The target is a bacterial protein containing an ArsR-type helix-turn-helix domain. The site spans a set of strands bearing V52, F64 and W71, an adjoining loop with H56, L57 and Y60, and nearby helices.

Target sequence: MLQTSADAFQQLNLDGLSKFEAAQLVIGREFGEEEERHWKQALEQIERLVLVPSAHLGPYLGKFRSGDTLWVLFGARIPAGAQVHAPDLSRADILVRINALADDTRLRILKLIAEEGELRSHDIMAGMELSQSAASRHLKQLSATGYLSERRCEGAKCYTLNSDRVEDTLRAISLFLLGK

The starting design is a 69-residue minibinder: MEITVKADPLLDKVGKLVARLFIILELADDEDELDEEELEAQREEIKELFEKMARKNGEPPDVEFDMER

The two are predicted to dock like this:
Amino acid sequence: MLQTSADAFQQLNLDGLSKFEAAQLVIGREFGEEEERHWKQALEQIERLVLVPSAHLGPYLGKFRSGDTLWVLFGARIPAGAQVHAPDLSRADILVRINALADDTRLRILKLIAEEGELRSHDIMAGMELSQSAASRHLKQLSATGYLSERRCEGAKCYTLNSDRVEDTLRAISLFLLGK
Amino acid sequence: MEITVKADPLLDKVGKLVARLFIILELADDEDELDEEELEAQREEIKELFEKMARKNGEPPDVEFDMER
């Protein structure tokens, strides 16, 4: 599965793109002005950029510099129709994912987004009757554990349900407890 | 000048550990202070694993690791 995902990204035409443009294209994410600045500064000092798709990283990036090479691990989604392998998670990793779901408010937020589709943070605050601080806390936890995907939309943050993460968590539990 | 996309089982393990560390850091503000010694041990584990990958690819093993959202 990881090999198949890397092959799909290798089919992208990167000719004529700067390192930053290639990173943005491969990762499939628009970076804000501050993020773009940080990227360009990091890229000035290197000769090689290696992009590594990872099913585990969600919205996060892991950057490793070794000599003149910058390696960037990024969250990749499985292409539609591809087979999904159960993630091999430790007991501690499973607990973190389960604990994120073990809250009445967070489950209700997830259900709201599942039913309505993409919502802004303000829509979630209103629909859940939450203060800004409470909503921010819950949304941060759900994004950090990968159950929500976030993007910038019209000057705000928008959230969608990451059904793949829900399914991955269930499969990881099954693999851990049942061996399958 | 060179840009590539790569996958490797060792890099998959690195990705799992990095993701775990991000989740720990994002959730810690809710309840308790972070265990700095455990976090440093996890960062070192990640570095050592990536250094193994770097040696496999003929890269310098002296690796700087940064996490970014």

All structures and binding effects here are computed predictions, not laboratory measurements. Each variant mutates the current lead, meaning the best binder so far, which is initially the starting design.

The first variant combines A19V and F50D. In the binder's first helix, A19 rests against target H56 and L57, while F50 in the second helix packs against target F64 and W71. After these mutations, the binder is predicted to hold on far more loosely than the current lead. No reliable bound arrangement emerges, so there are no new contacts to inspect. Putting a charge against an aromatic patch is a plausible cause, though valine could also crowd the target loop.

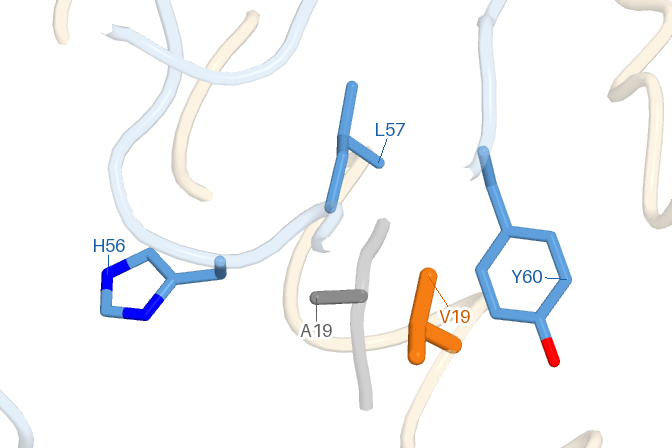
A19V beside target H56, L57 and Y60, with the old side chain in gray, the new one in orange and target residues in blue. These views use one predicted model apiece and draw its polar contacts as dashes; the text follows the consensus of the predictions, so the two can differ.

Next come D12S and D30L. Binder D12, in the first helix, contacts target L2 and hydrogen-bonds to target H56; loop residue D30 only grazes target R137. Relative to the current lead, the pair seems to leave predicted complex formation unaffected, and the lead stays. S12 loses the hydrogen bond and L30 finds no stable partner. That bond may be dispensable, or offset by a new one from binder E26 to target Y60.

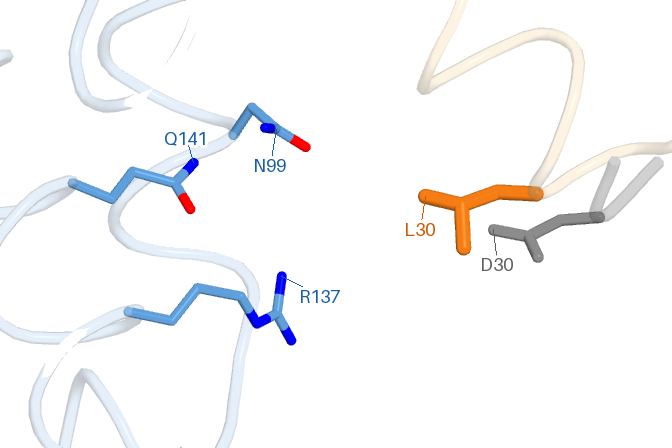
D30L with target N99, R137 and Q141.

M1R and L11V alter the binder's first residue, whose backbone bonds to target E47, and a first-helix leucine lying against target V52 and W71. These mutations are expected to weaken the complex and are dropped. V11 touches target V52 and L73 but no longer W71, and both backbone bonds to target E47 disappear. Shorter reach at position 11 or a loosened terminus could be responsible.

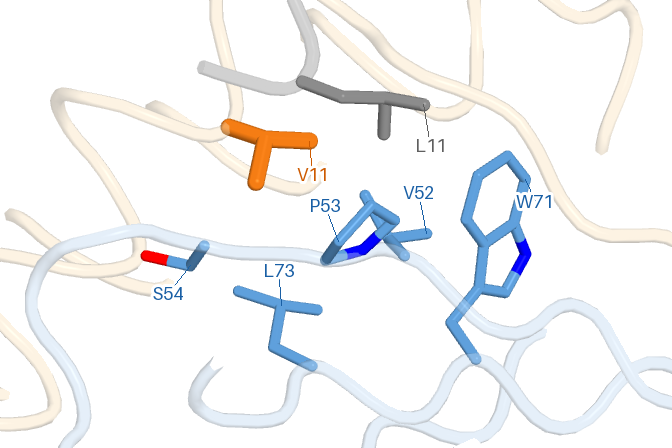
L11V with target V52, W71 and L73.

E2F and E64Q both fall in binder loops. E2 makes backbone bonds to target E47 and L49 and leans on target R48, while E64 pairs its backbone with target R65. In the predictions, this variant matches the current lead, which remains in place. F2 keeps only the bond to target L49, and Q64 keeps its pairing. The retained bonds use main-chain atoms, which probably explains the tolerance.

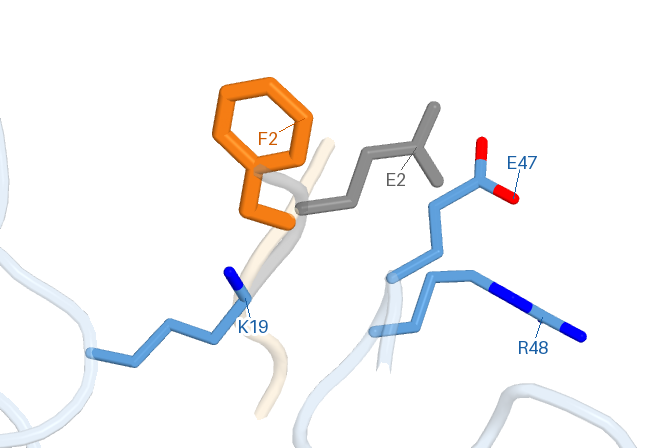
E2F with target K19, E47 and R48.

The next pair is T4A and V18T. Binder strand residue T4 forms backbone bonds with target L49 and L51, and V18 in the first helix contacts target L57 and F64. Against the current lead, this variant likely wins on predicted binding, and both mutations carry forward. A4 preserves the strand pairing, T18 retains only target L57, and binder E59 now rests on target W71. These contacts don't clearly explain the gain or assign it to either mutation.

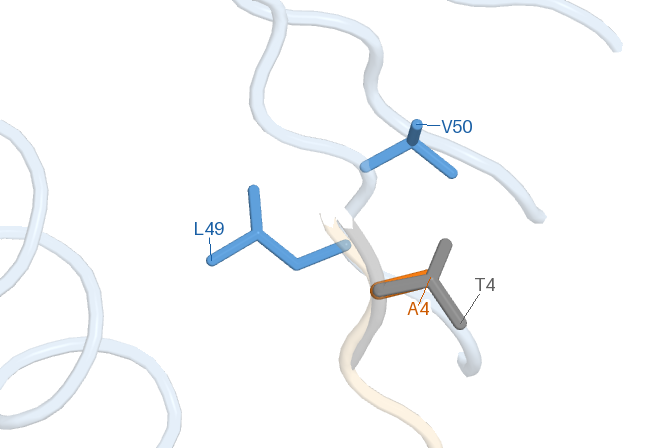
T4A with target L49 and V50.

M53Y changes a second-helix methionine that sits against target W71. The computed call on binding is favorable, so this becomes the current lead. Y53 has the same partner, and a rigid aromatic ring plausibly fits the tryptophan better than a flexible methionine does. As a lone mutation it earns the credit, even though a salt bridge between binder E68 and target K63 is lost.

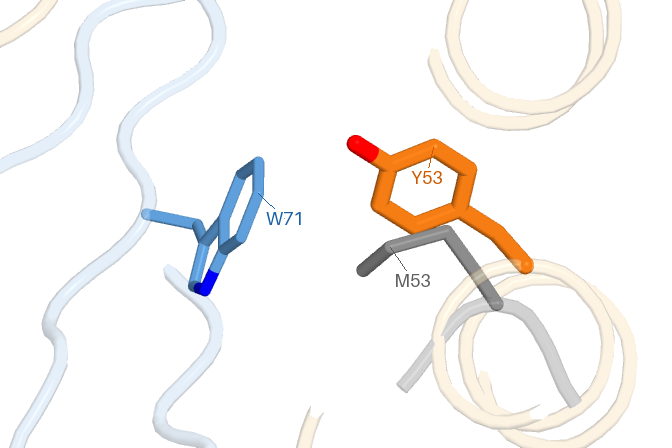
M53Y with target W71.

Now take V5I with M67F. Binder strand residue V5 nestles among target A6, F9, Q10, V26 and P53, while loop residue M67 has no lasting contact. After these mutations, the modelled binder holds on about as tightly as the current lead, so neither is kept. I5 has the same neighbors and F67 stays unengaged. The pocket apparently accepts either branched hydrophobic residue.

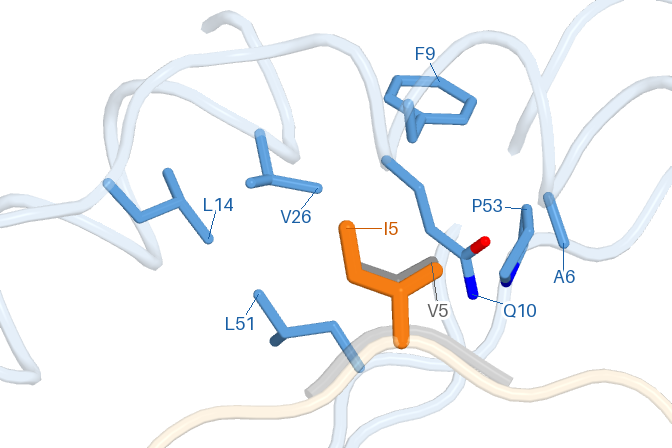
V5I with target A6, F9, Q10, V26 and P53.

A19I revisits the first-helix alanine facing target H56 and L57. Relative to the current lead, it is predicted to disfavor complex formation and is discarded. Isoleucine keeps both partners and also reaches target Y60 and A144, so more contact need not mean a better fit. The space probably suits a small residue, consistent with the earlier variant containing A19V.

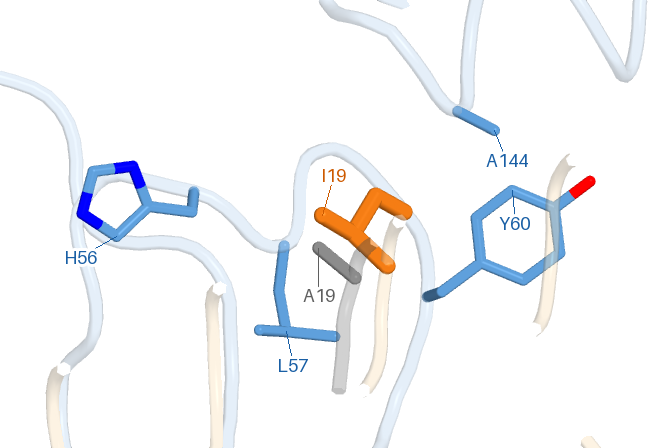
A19I with target H56, L57, Y60 and A144.

A7Q and R69N change two binder loop residues: A7 just brushes target A6, and R69 has no persistent partner in the current lead. The pair is expected to leave the complex's strength unchanged, and the lead stands. Q7 hydrogen-bonds to the backbone of target L2 and Q3 and touches target L2, A6 and P53, while N69 skims target Y60. The new bonds may only repay the cost of displacing water and ordering a flexible side chain.

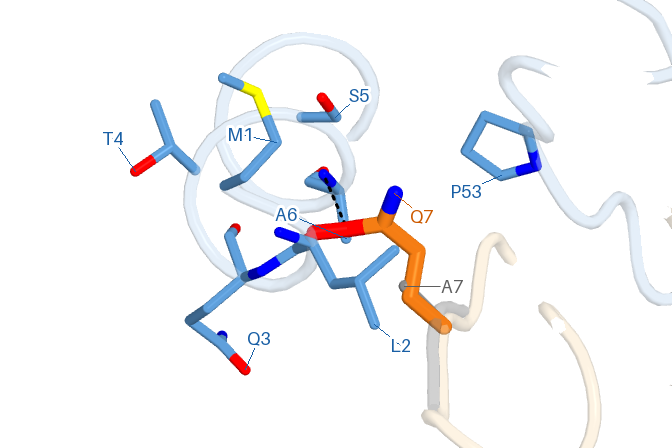
A7Q with target L2, Q3, A6 and P53.

L11K and E64M replace the binder leucine against target V52 and W71 and the glutamate whose backbone pairs with target R65. This variant underperforms the current lead in predicted binding and is set aside. M64 keeps the backbone bond, whereas K11 touches target W71 but loses V52. Both replacements tried at position 11 give up one of leucine's partners, suggesting that leucine bridges them best, although neither was tested alone.

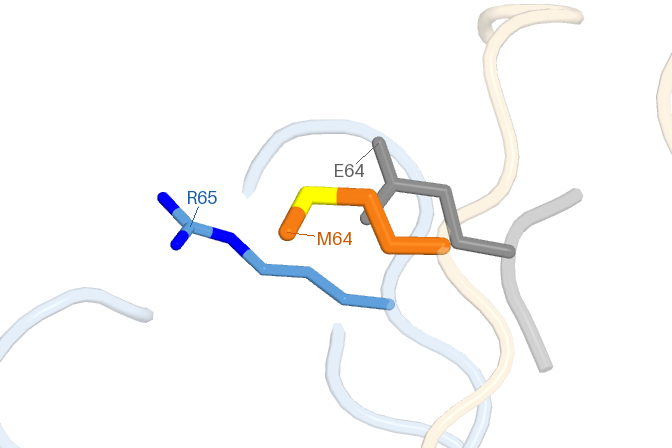
E64M with target R65.

V63W enlarges a binder loop residue that lies against target F64. Against the current lead, it likely loses on computed binding and is not adopted. Tryptophan adds contact with target S66, but binder L11 parts from target W71 and binder P60 from target G67. The bulky ring may be displacing the surrounding packing.

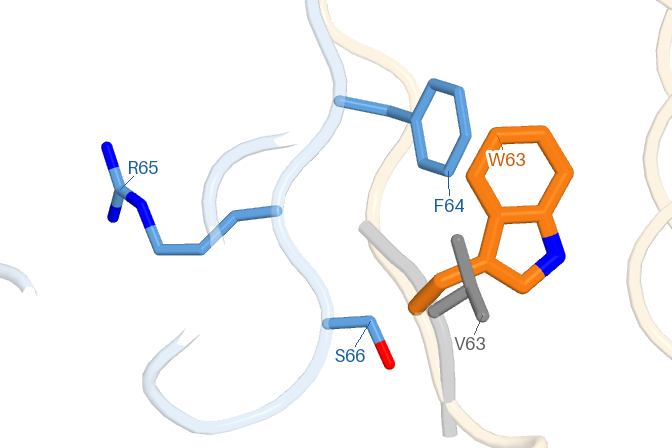
V63W with target F64, R65 and S66.

V5I returns, this time with E26D. Binder V5 occupies the pocket around target F9, V26 and P53, and E26 in the first helix touches target K140. The predicted effect on binding is favorable, and both mutations enter the current lead. I5 keeps most of valine's contacts, while D26 stays against target K140 and also touches and hydrogen-bonds to target Y60. The shorter acid may be better placed, and the earlier tie involving V5I points toward E26D, but no variant isolates it.

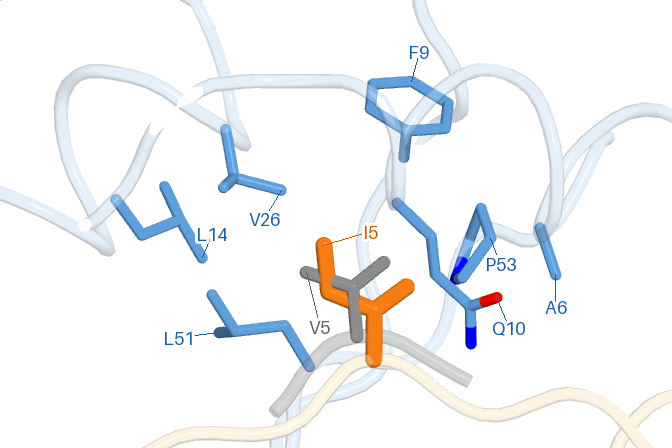
V5I with target F9, Q10, V26 and P53.

F22M and E68S change a first-helix ring lying on target Y60 and a binder loop residue that now has no stable contact. After these mutations, the binder is predicted to grip far more loosely than the current lead, so both are dropped. M22 still touches target Y60 and S68 remains free, but binder R20 loses its salt bridge to target D93 and binder L11 leaves target W71. Losing aromatic packing is the likelier cause, though E68S may contribute.

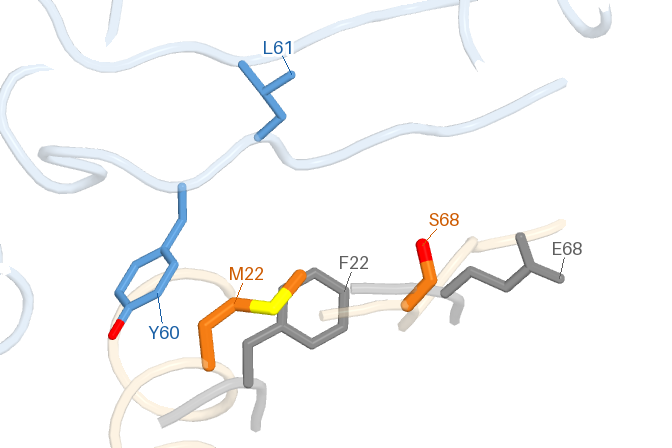
F22M and E68S with target Y60 and L61.

E48V alters a second-helix residue with no sustained target contact. Relative to the current lead, modelled complex formation seems unaffected, and the mutation is not kept. Valine finds no partner either, as one would expect away from the interface.

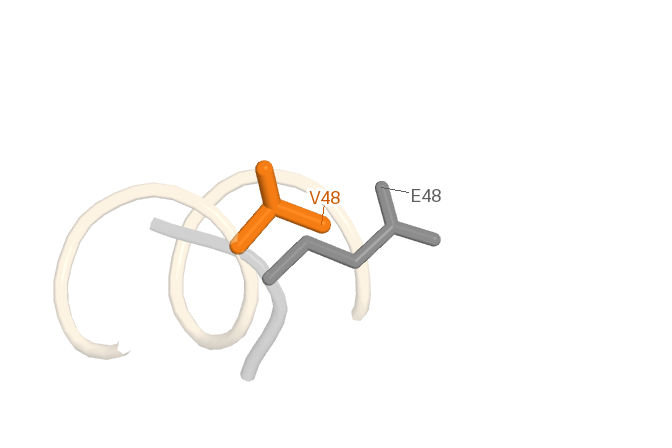
E48V, with no target residue close enough to be drawn.

K16E reverses the charge of a first-helix residue that touches target H56 and hydrogen-bonds to the backbone of target D88. It is expected to leave binding about the same, so the lead is retained. E16 keeps target H56 and gains a hydrogen bond to target S90, but sits against the like-charged target D93. These effects may cancel.

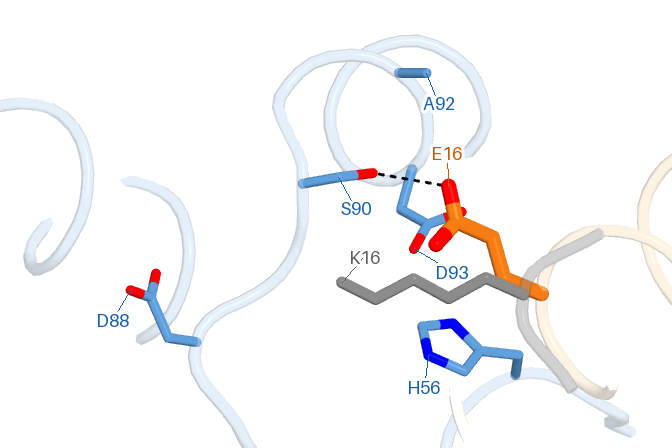
K16E with target H56, D88, S90 and D93.

The best design overall carries T4A, V5I, V18T, E26D and M53Y, and is predicted to bind far better than the start, with a confidently modelled interface.

Final sequence: MEIAIKADPLLDKVGKLTARLFIILDLADDEDELDEEELEAQREEIKELFEKYARKNGEPPDVEFDMER

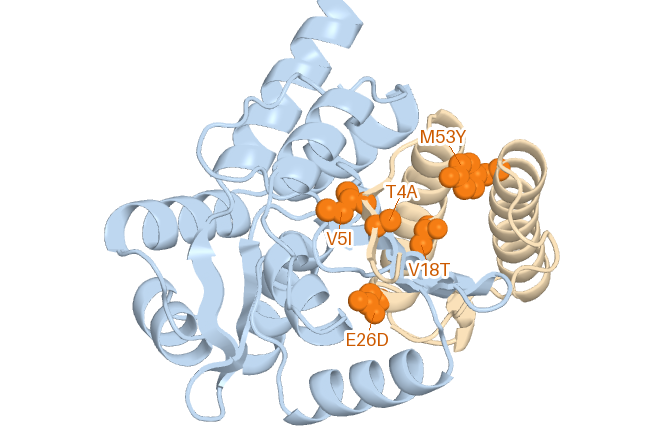
The final complex, with the target in pale blue, the binder in pale orange and side chains that differ from the start as orange spheres.

For this target, the predictions favor backbone pairing at both ends of the binder, with target L49 and L51 on one side and K63 and R65 on the other, plus a branched hydrophobic residue at binder position 5. Between those anchors, they favor covering target V52, F64 and W71 with binder L11, F50, Y53 and a compact V63. Along the target's H56 to Y60 loop, they favor a small residue at binder position 19 and, less certainly, an aromatic at 22 and a short acid at 26. They argue against extra bulk at binder positions 19 and 63 and, from paired mutations only, against charge at 11 or 50. Changes at binder positions 7, 16 and 48 appear tolerated but offer little predicted gain.